Client: How does a binder grip a site that mixes greasy side chains with histidines, amides and exposed backbone? The target is a DUF1820 domain-containing protein from a Gammaproteobacteria bacterium.

Target sequence: MADDKKHVYRIYFHNQGQIYEVYAHSIYQSDLYGFVEIEDYVFGEKSQMVIDPSEDKLRTEFAGVQRSFIPIHAIVRVDEVEKEGTAKITDSAGATVTPFPLPMPDKKG

Starting minibinder: MSEELENALAVFAQSADLFRRSLEVFREFLERAPPGSEKTRRYEAIYISLIRQELSGLQAQYAEIRRLIAEERRRQQ

In silico complex, binder last:
Amino acid sequence: MADDKKHVYRIYFHNQGQIYEVYAHSIYQSDLYGFVEIEDYVFGEKSQMVIDPSEDKLRTEFAGVQRSFIPIHAIVRVDEVEKEGTAKITDSAGATVTPFPLPMPDKKG
Amino acid sequence: MSEELENALAVFAQSADLFRRSLEVFREFLERAPPGSEKTRRYEAIYISLIRQELSGLQAQYAEIRRLIAEERRRQQ
């Protein structure tokens, strides 16, 4: 059990109209209904030659954060990866919007 | 319509759907939670904090949409 604690998860979730891509050692379903908890965020070492503004912003935003509660419905995808990559923020909209769309078949069941 | 405005509308629509889902989760919590317990109050605070954060994001996105609409009207003059 001890040596397998170095799993790295790549987690994509919606936040504030953007998609956050973050890396952490732990993600699990919370006792708080409808949430996952993310712990032990991982950020790459800063490069003196290249600084990624998106990763630097995220490093600062999550500085001091012991855990985050993220709604399950905001999770886009979770991957287990071999090594952390660069954390990123991207726009959440990737497709064109139909201007004034037709009513969708919206059924409760 | 500009590409910027189309993208802003798409972002707003997606954020609104996520917000609707957050409200559904909160309602389901309220239906299940034992009233009056300290644990319930702590959990409520987390749900309310999320909802407030998401609402603030929607307000910012709406303001951006309004700005882009005004910009487009000026270009048509």

Consultant: It must cover the nonpolar patches while giving polar groups hydrogen-bond partners. All structures and outcomes here are computed, not measured. Each round edits the working design, which is replaced only when predicted binding improves.

Client: Is the binder improved by Ser15 to Lys?

Consultant: It appears not; predicted binding worsens greatly. Ser15, in the first helix, grazes the target's Gly17, and the variant has no reliable pose. A long, charged side chain may not fit there.

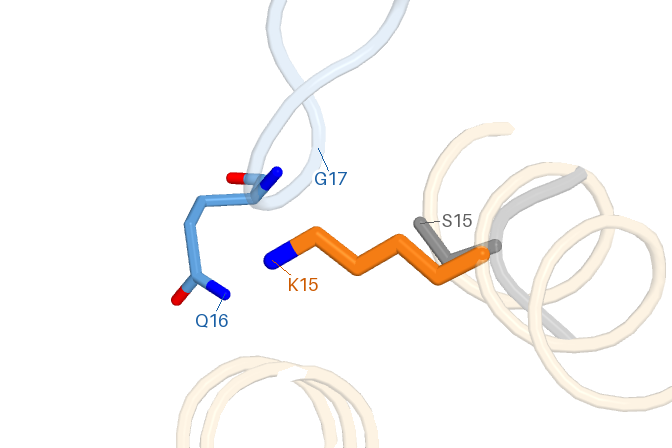
Ser15 to Lys, overlaid on the earlier pose near target Gln16 and Gly17, with the old side chain gray, the new orange and target residues blue. Dashes in these pictures mark polar contacts in a single prediction; the text goes by what most predictions agree on, which may be fewer bonds.

Client: Would Glu6 to Leu, Ala10 to Gly, Arg21 to Tyr and Arg32 to Lys mature affinity?

Consultant: No, they erode predicted affinity. Positions 6 and 10 make no lasting contact, and position 21 still meets target His73. Lys32 loses arginine's contact with target Tyr33, and glycine may loosen the helix, but the causes are inseparable.

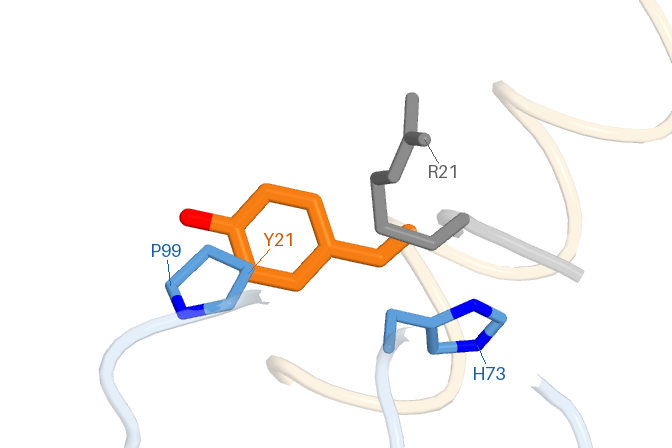
Arg21 to Tyr near target His73 and Pro99.

Client: Are Val11 to His and Val25 to Tyr an upgrade?

Consultant: No, they are a large predicted downgrade, with no dependable pose. Val11 rests on target Gly17 and Ala93, and Val25 on Tyr33. Either new ring might crowd its site.

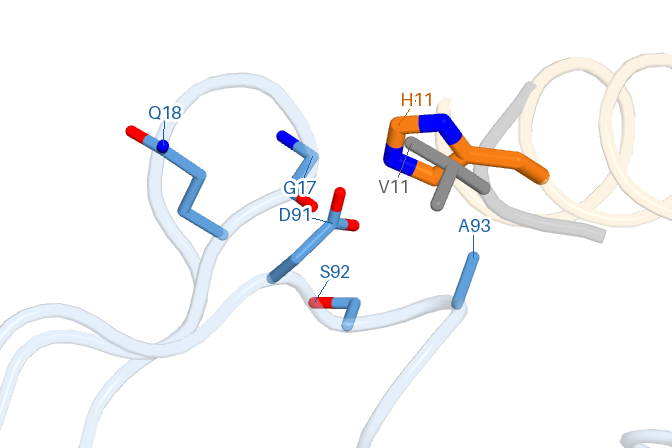
Val11 to His near target Gly17 and Asp91 through Ala93.

Client: Does the Glu28 to Asp variant lose affinity?

Consultant: No, predicted affinity is preserved, so Glu28 stays. The shorter acid still touches target Tyr33 but drops the hydrogen bond, which seems dispensable.

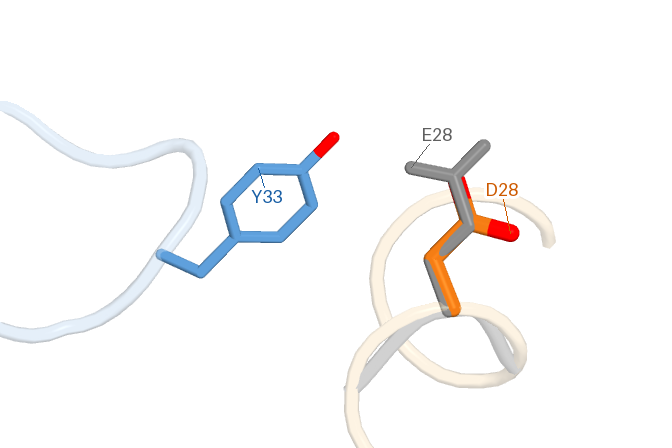
Glu28 to Asp beside target Tyr33, with the old binder overlaid on the new pose.

Client: What would you expect from Asn7 to Met with Val11 to Gln?

Consultant: Probably weaker binding. Met7 only skims target Asp91 and Ala93. Gln11 trades valine's snug fit on Gly17 and Ala93 for glancing contacts, and binder Leu18 loses its backbone hydrogen bond to His73. The looser fit may be responsible.

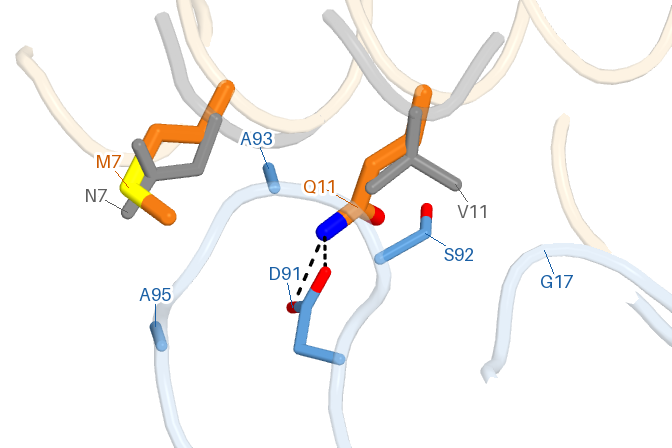
Val11 to Gln and Asn7 to Met near target Gly17, Asp91 and Ala93.

Client: Do Tyr43 to Ile and Tyr47 to Arg improve the binder?

Consultant: Apparently not; predicted binding falls sharply and no trustworthy pose emerges. Both second-helix tyrosines cover target Leu32, while Tyr47 also meets Phe35 and hydrogen-bonds to Tyr33's backbone. A charge plausibly suits that greasy patch poorly.

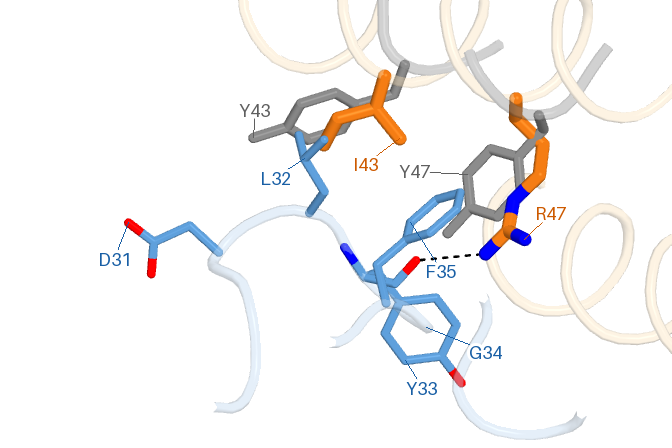
Tyr47 to Arg and Tyr43 to Ile near target Leu32, Tyr33 and Phe35.

Client: Would Gln53 to Asn count as affinity-maturing?

Consultant: Yes, it matures predicted affinity and enters the working design. Asn53 keeps the backbone hydrogen bond to target Gln16, nestles against it, and adds hydrogen bonds to Asn15 and Gln16. The shorter amide seems better placed for this loop, although binder Val25 and Glu28 lose contact with Tyr33.

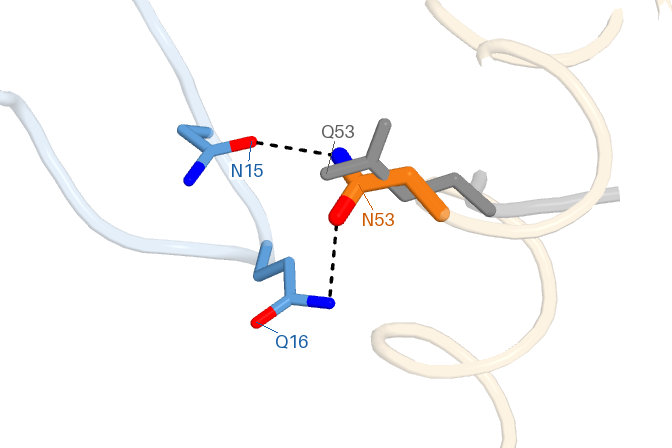
Gln53 to Asn beside target Asn15 and Gln16.

Client: Is Leu18 to Ala with Leu50 to Ile an upgrade?

Consultant: No, a steep downgrade is predicted. Leu18 lies against target His14 and His73, whereas alanine hardly reaches His73, possibly leaving a gap. Ile50 keeps Phe35 and Pro71 and adds Phe69. Binder Gln14 also loses its hydrogen bond to Ser92.

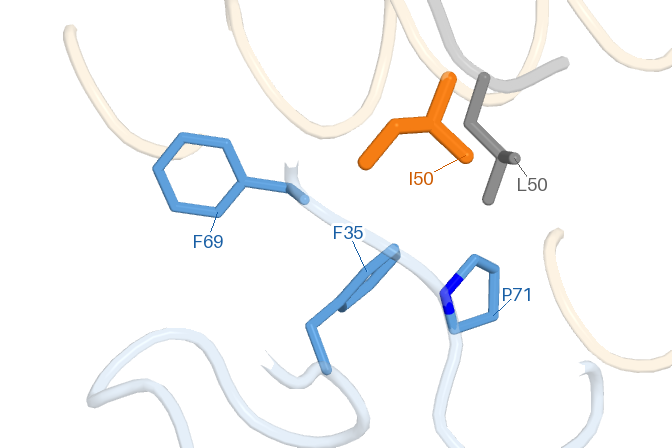
Leu50 to Ile near target Phe35, Phe69 and Pro71.

Client: Do Leu50 to Thr and Gln61 to Glu cost affinity?

Consultant: No, predicted affinity rises, and both carry forward. The smaller Thr50 still sits on target Phe35 and Pro71. Where Gln61 brushed the loop, Glu61 hydrogen-bonds to Gly17's backbone, a natural role for a carboxylate. The Val25 and Glu28 contacts with Tyr33 return. Neither edit earns sole credit.

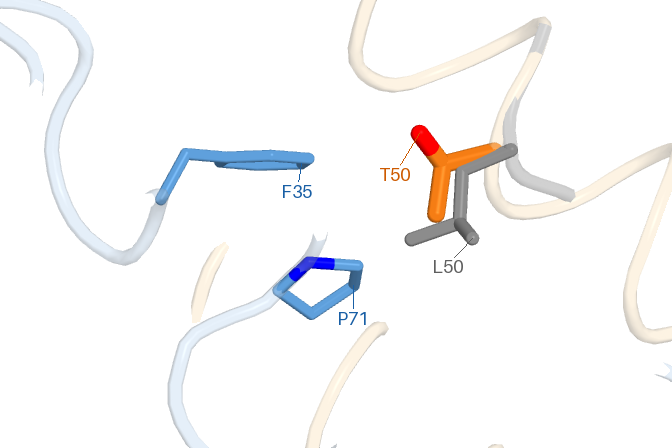
Leu50 to Thr beside target Phe35 and Pro71.

Client: What should I expect from Val11 to Leu, Ser22 to Leu, Val25 to Ile and Thr50 to Ile?

Consultant: Probably much weaker binding. Leu11 keeps its partners and Ile25 adds target Gly34, but Leu22 exchanges serine's hydrogen bonds with His73 for contact with Phe35. Ile50 leaves Pro71, and binder Asn53 loses its bond to Asn15. Extra grease apparently cannot replace those polar links.

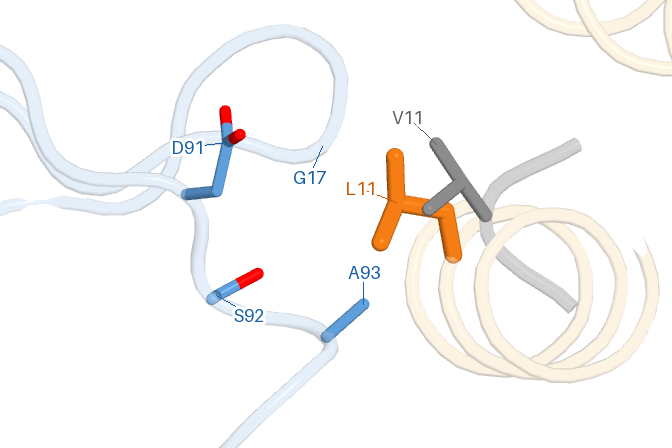
Val11 to Leu near target Gly17 and Ala93.

Client: Does Arg21 to Lys improve the binder?

Consultant: It appears not; predicted binding is about the same, and Arg21 stays. Both long, flexible side chains lie against target His73.

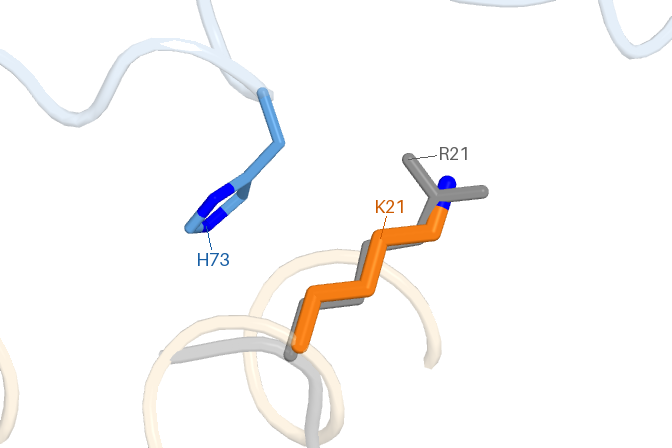
Arg21 to Lys beside target His73.

Client: Would Gln14 to Ile, Ser22 to Thr, Tyr43 to Thr and Ile46 to Val mature affinity?

Consultant: Yes, by prediction, and all four join the working design. Ile14 settles onto target Ser92 and Ala93, where glutamine had only light contact. Thr22 preserves the His73 hydrogen bonds. Thr43 largely withdraws from Leu32, while Val46 adds Phe35 to Leu32 and Phe69.

Elsewhere, binder Asn7 bonds to Asp91, Phe29 meets Tyr33 and Arg42 meets Leu32, though Tyr47 leaves Leu32. Smaller side chains may let the helices reseat, but no edit is isolated.

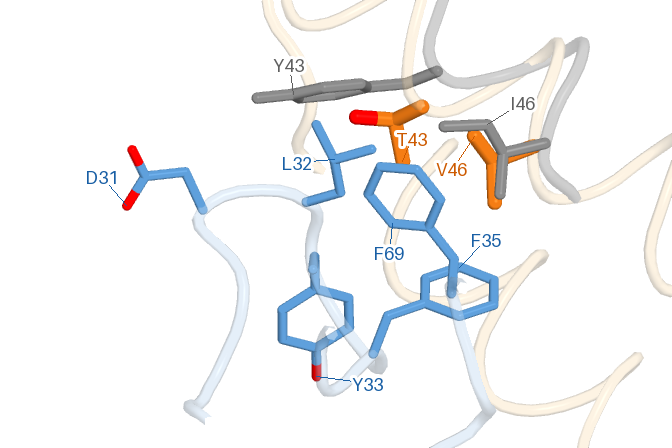
Ile46 to Val and Tyr43 to Thr near target Leu32, Phe35 and Phe69.

Client: Are Glu3 to Gln, Val11 to Thr, Arg21 to Lys and Tyr47 to Phe an upgrade?

Consultant: No, they are a predicted sideways move and are not kept. Position 3 stays off the interface, and Lys21 still meets target His73. Thr11, shaped like valine, keeps Gly17 and hydrogen-bonds to Ala93's backbone. Phe47 retains Phe35 but loses the bond to Tyr33, and binder Asn7 lets go of Asp91. Gains and losses may cancel.

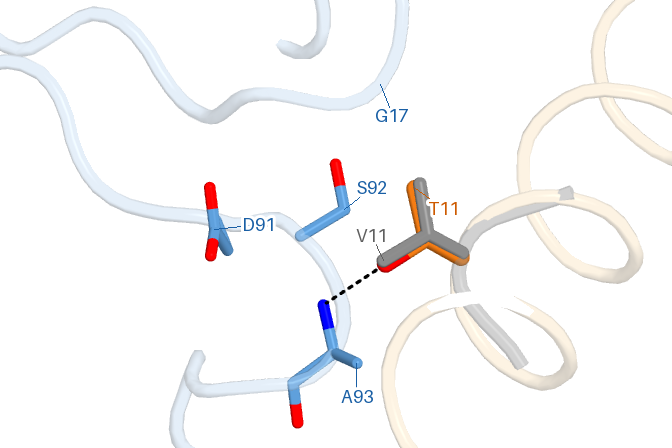
Val11 to Thr near target Gly17 and Ala93.

Client: Does the Ser15 to Leu variant lose affinity?

Consultant: Yes, predicted affinity is lost. Leucine presses on target Gln16 and Gly17, and binder Glu61 loses its bond to Gly17. As with lysine, bulk here seems to interfere with the loop.

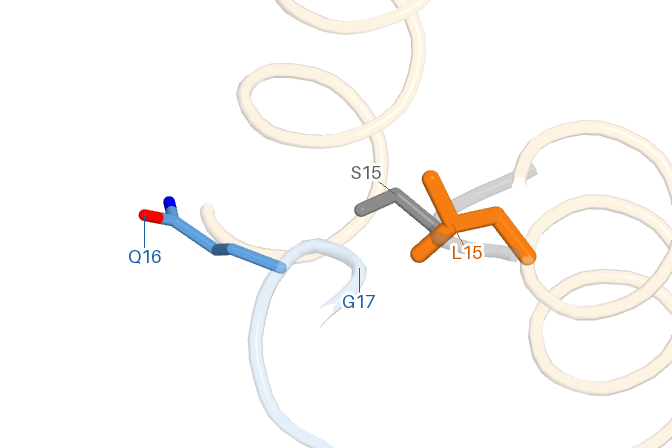
Ser15 to Leu beside target Gln16 and Gly17.

Client: What would you expect of Leu18 to Val, Arg21 to Tyr, Lys39 to Arg and Glu61 to Gln?

Consultant: Probably a large drop in binding. Val18 keeps its backbone bond to target His73 but no longer lies against it, though Tyr21 does. Arg39 holds Asp31 more loosely than lysine did. Gln61 forfeits the Gly17 bond, and binder Asn7 the Asp91 bond. These losses may add up.

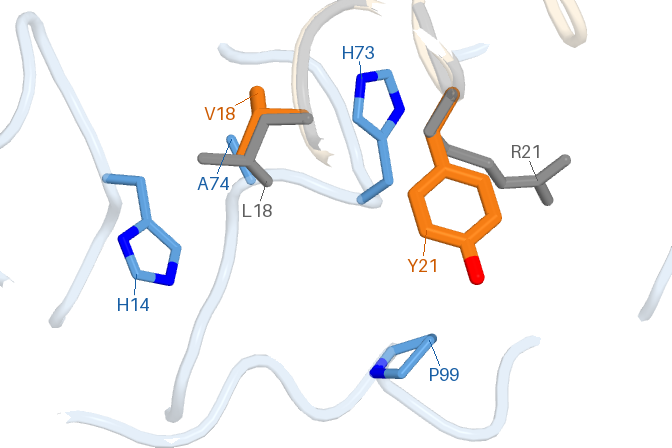
Leu18 to Val and Arg21 to Tyr near target His14 and His73, with the old binder overlaid on the new pose.

Client: Is the binder improved by Asn7 to Tyr and Leu18 to Arg?

Consultant: It appears not; predicted binding worsens. Tyr7 swaps the hydrogen bond to target Asp91 for contact with Asp91, Ala93 and Leu102. Arg18 keeps His14 and bonds to His73's backbone, but gives up leucine's nonpolar cover of His73. Either exchange could be the cost.

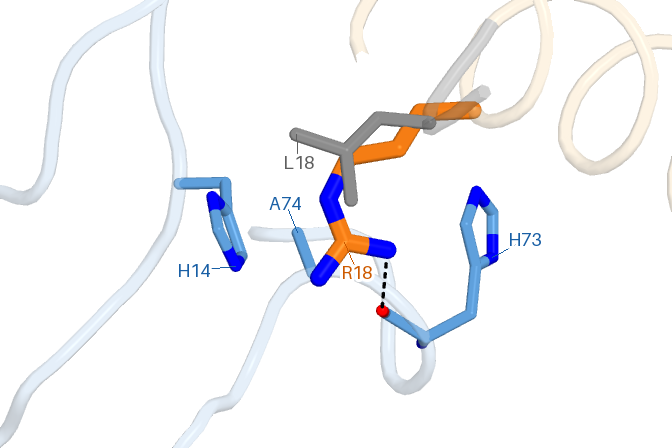
Leu18 to Arg near target His14, His73 and Ala74.

Client: Which design is best overall?

Consultant: The one carrying Ile14, Thr22, Thr43, Val46, Thr50, Asn53 and Glu61. Its modelled interface is confident, and it is predicted to bind far better than the start.

Final sequence: MSEELENALAVFAISADLFRRTLEVFREFLERAPPGSEKTRRTEAVYISTIRNELSGLQAEYAEIRRLIAEERRRQQ

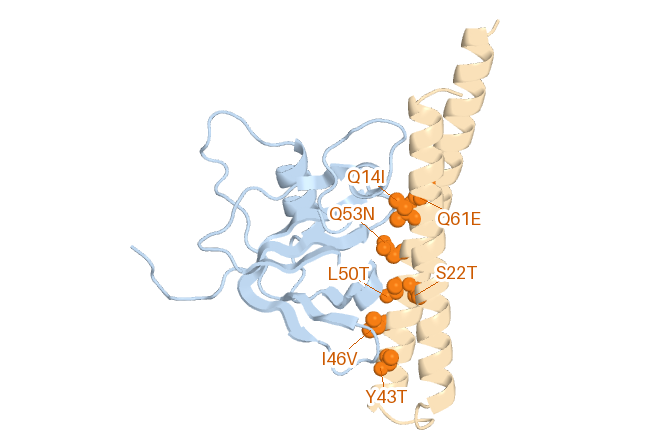
The final complex, with the target pale blue, the binder pale orange and changed side chains as orange spheres.

Client: What does this target want from a binder?

Consultant: On the first helix, the predictions favor compact Val11 and nonpolar Ile14 against target Ala93, a small residue at 15, and Leu18 across His14 and His73. His73 also suits a hydroxyl at 22 and arginine or lysine at 21. On the second, they favor Val46, an aromatic at 47 and Thr50 around target Phe35, with Asn53 and Glu61 hydrogen-bonding to the stretch from Asn15 to Gly17.

Avoid bulk at 15. Less certainly, since these came in combinations, avoid replacing Leu18, enlarging Val11, or placing tyrosine at 21, leucine at 22, arginine at 47 or isoleucine at 50.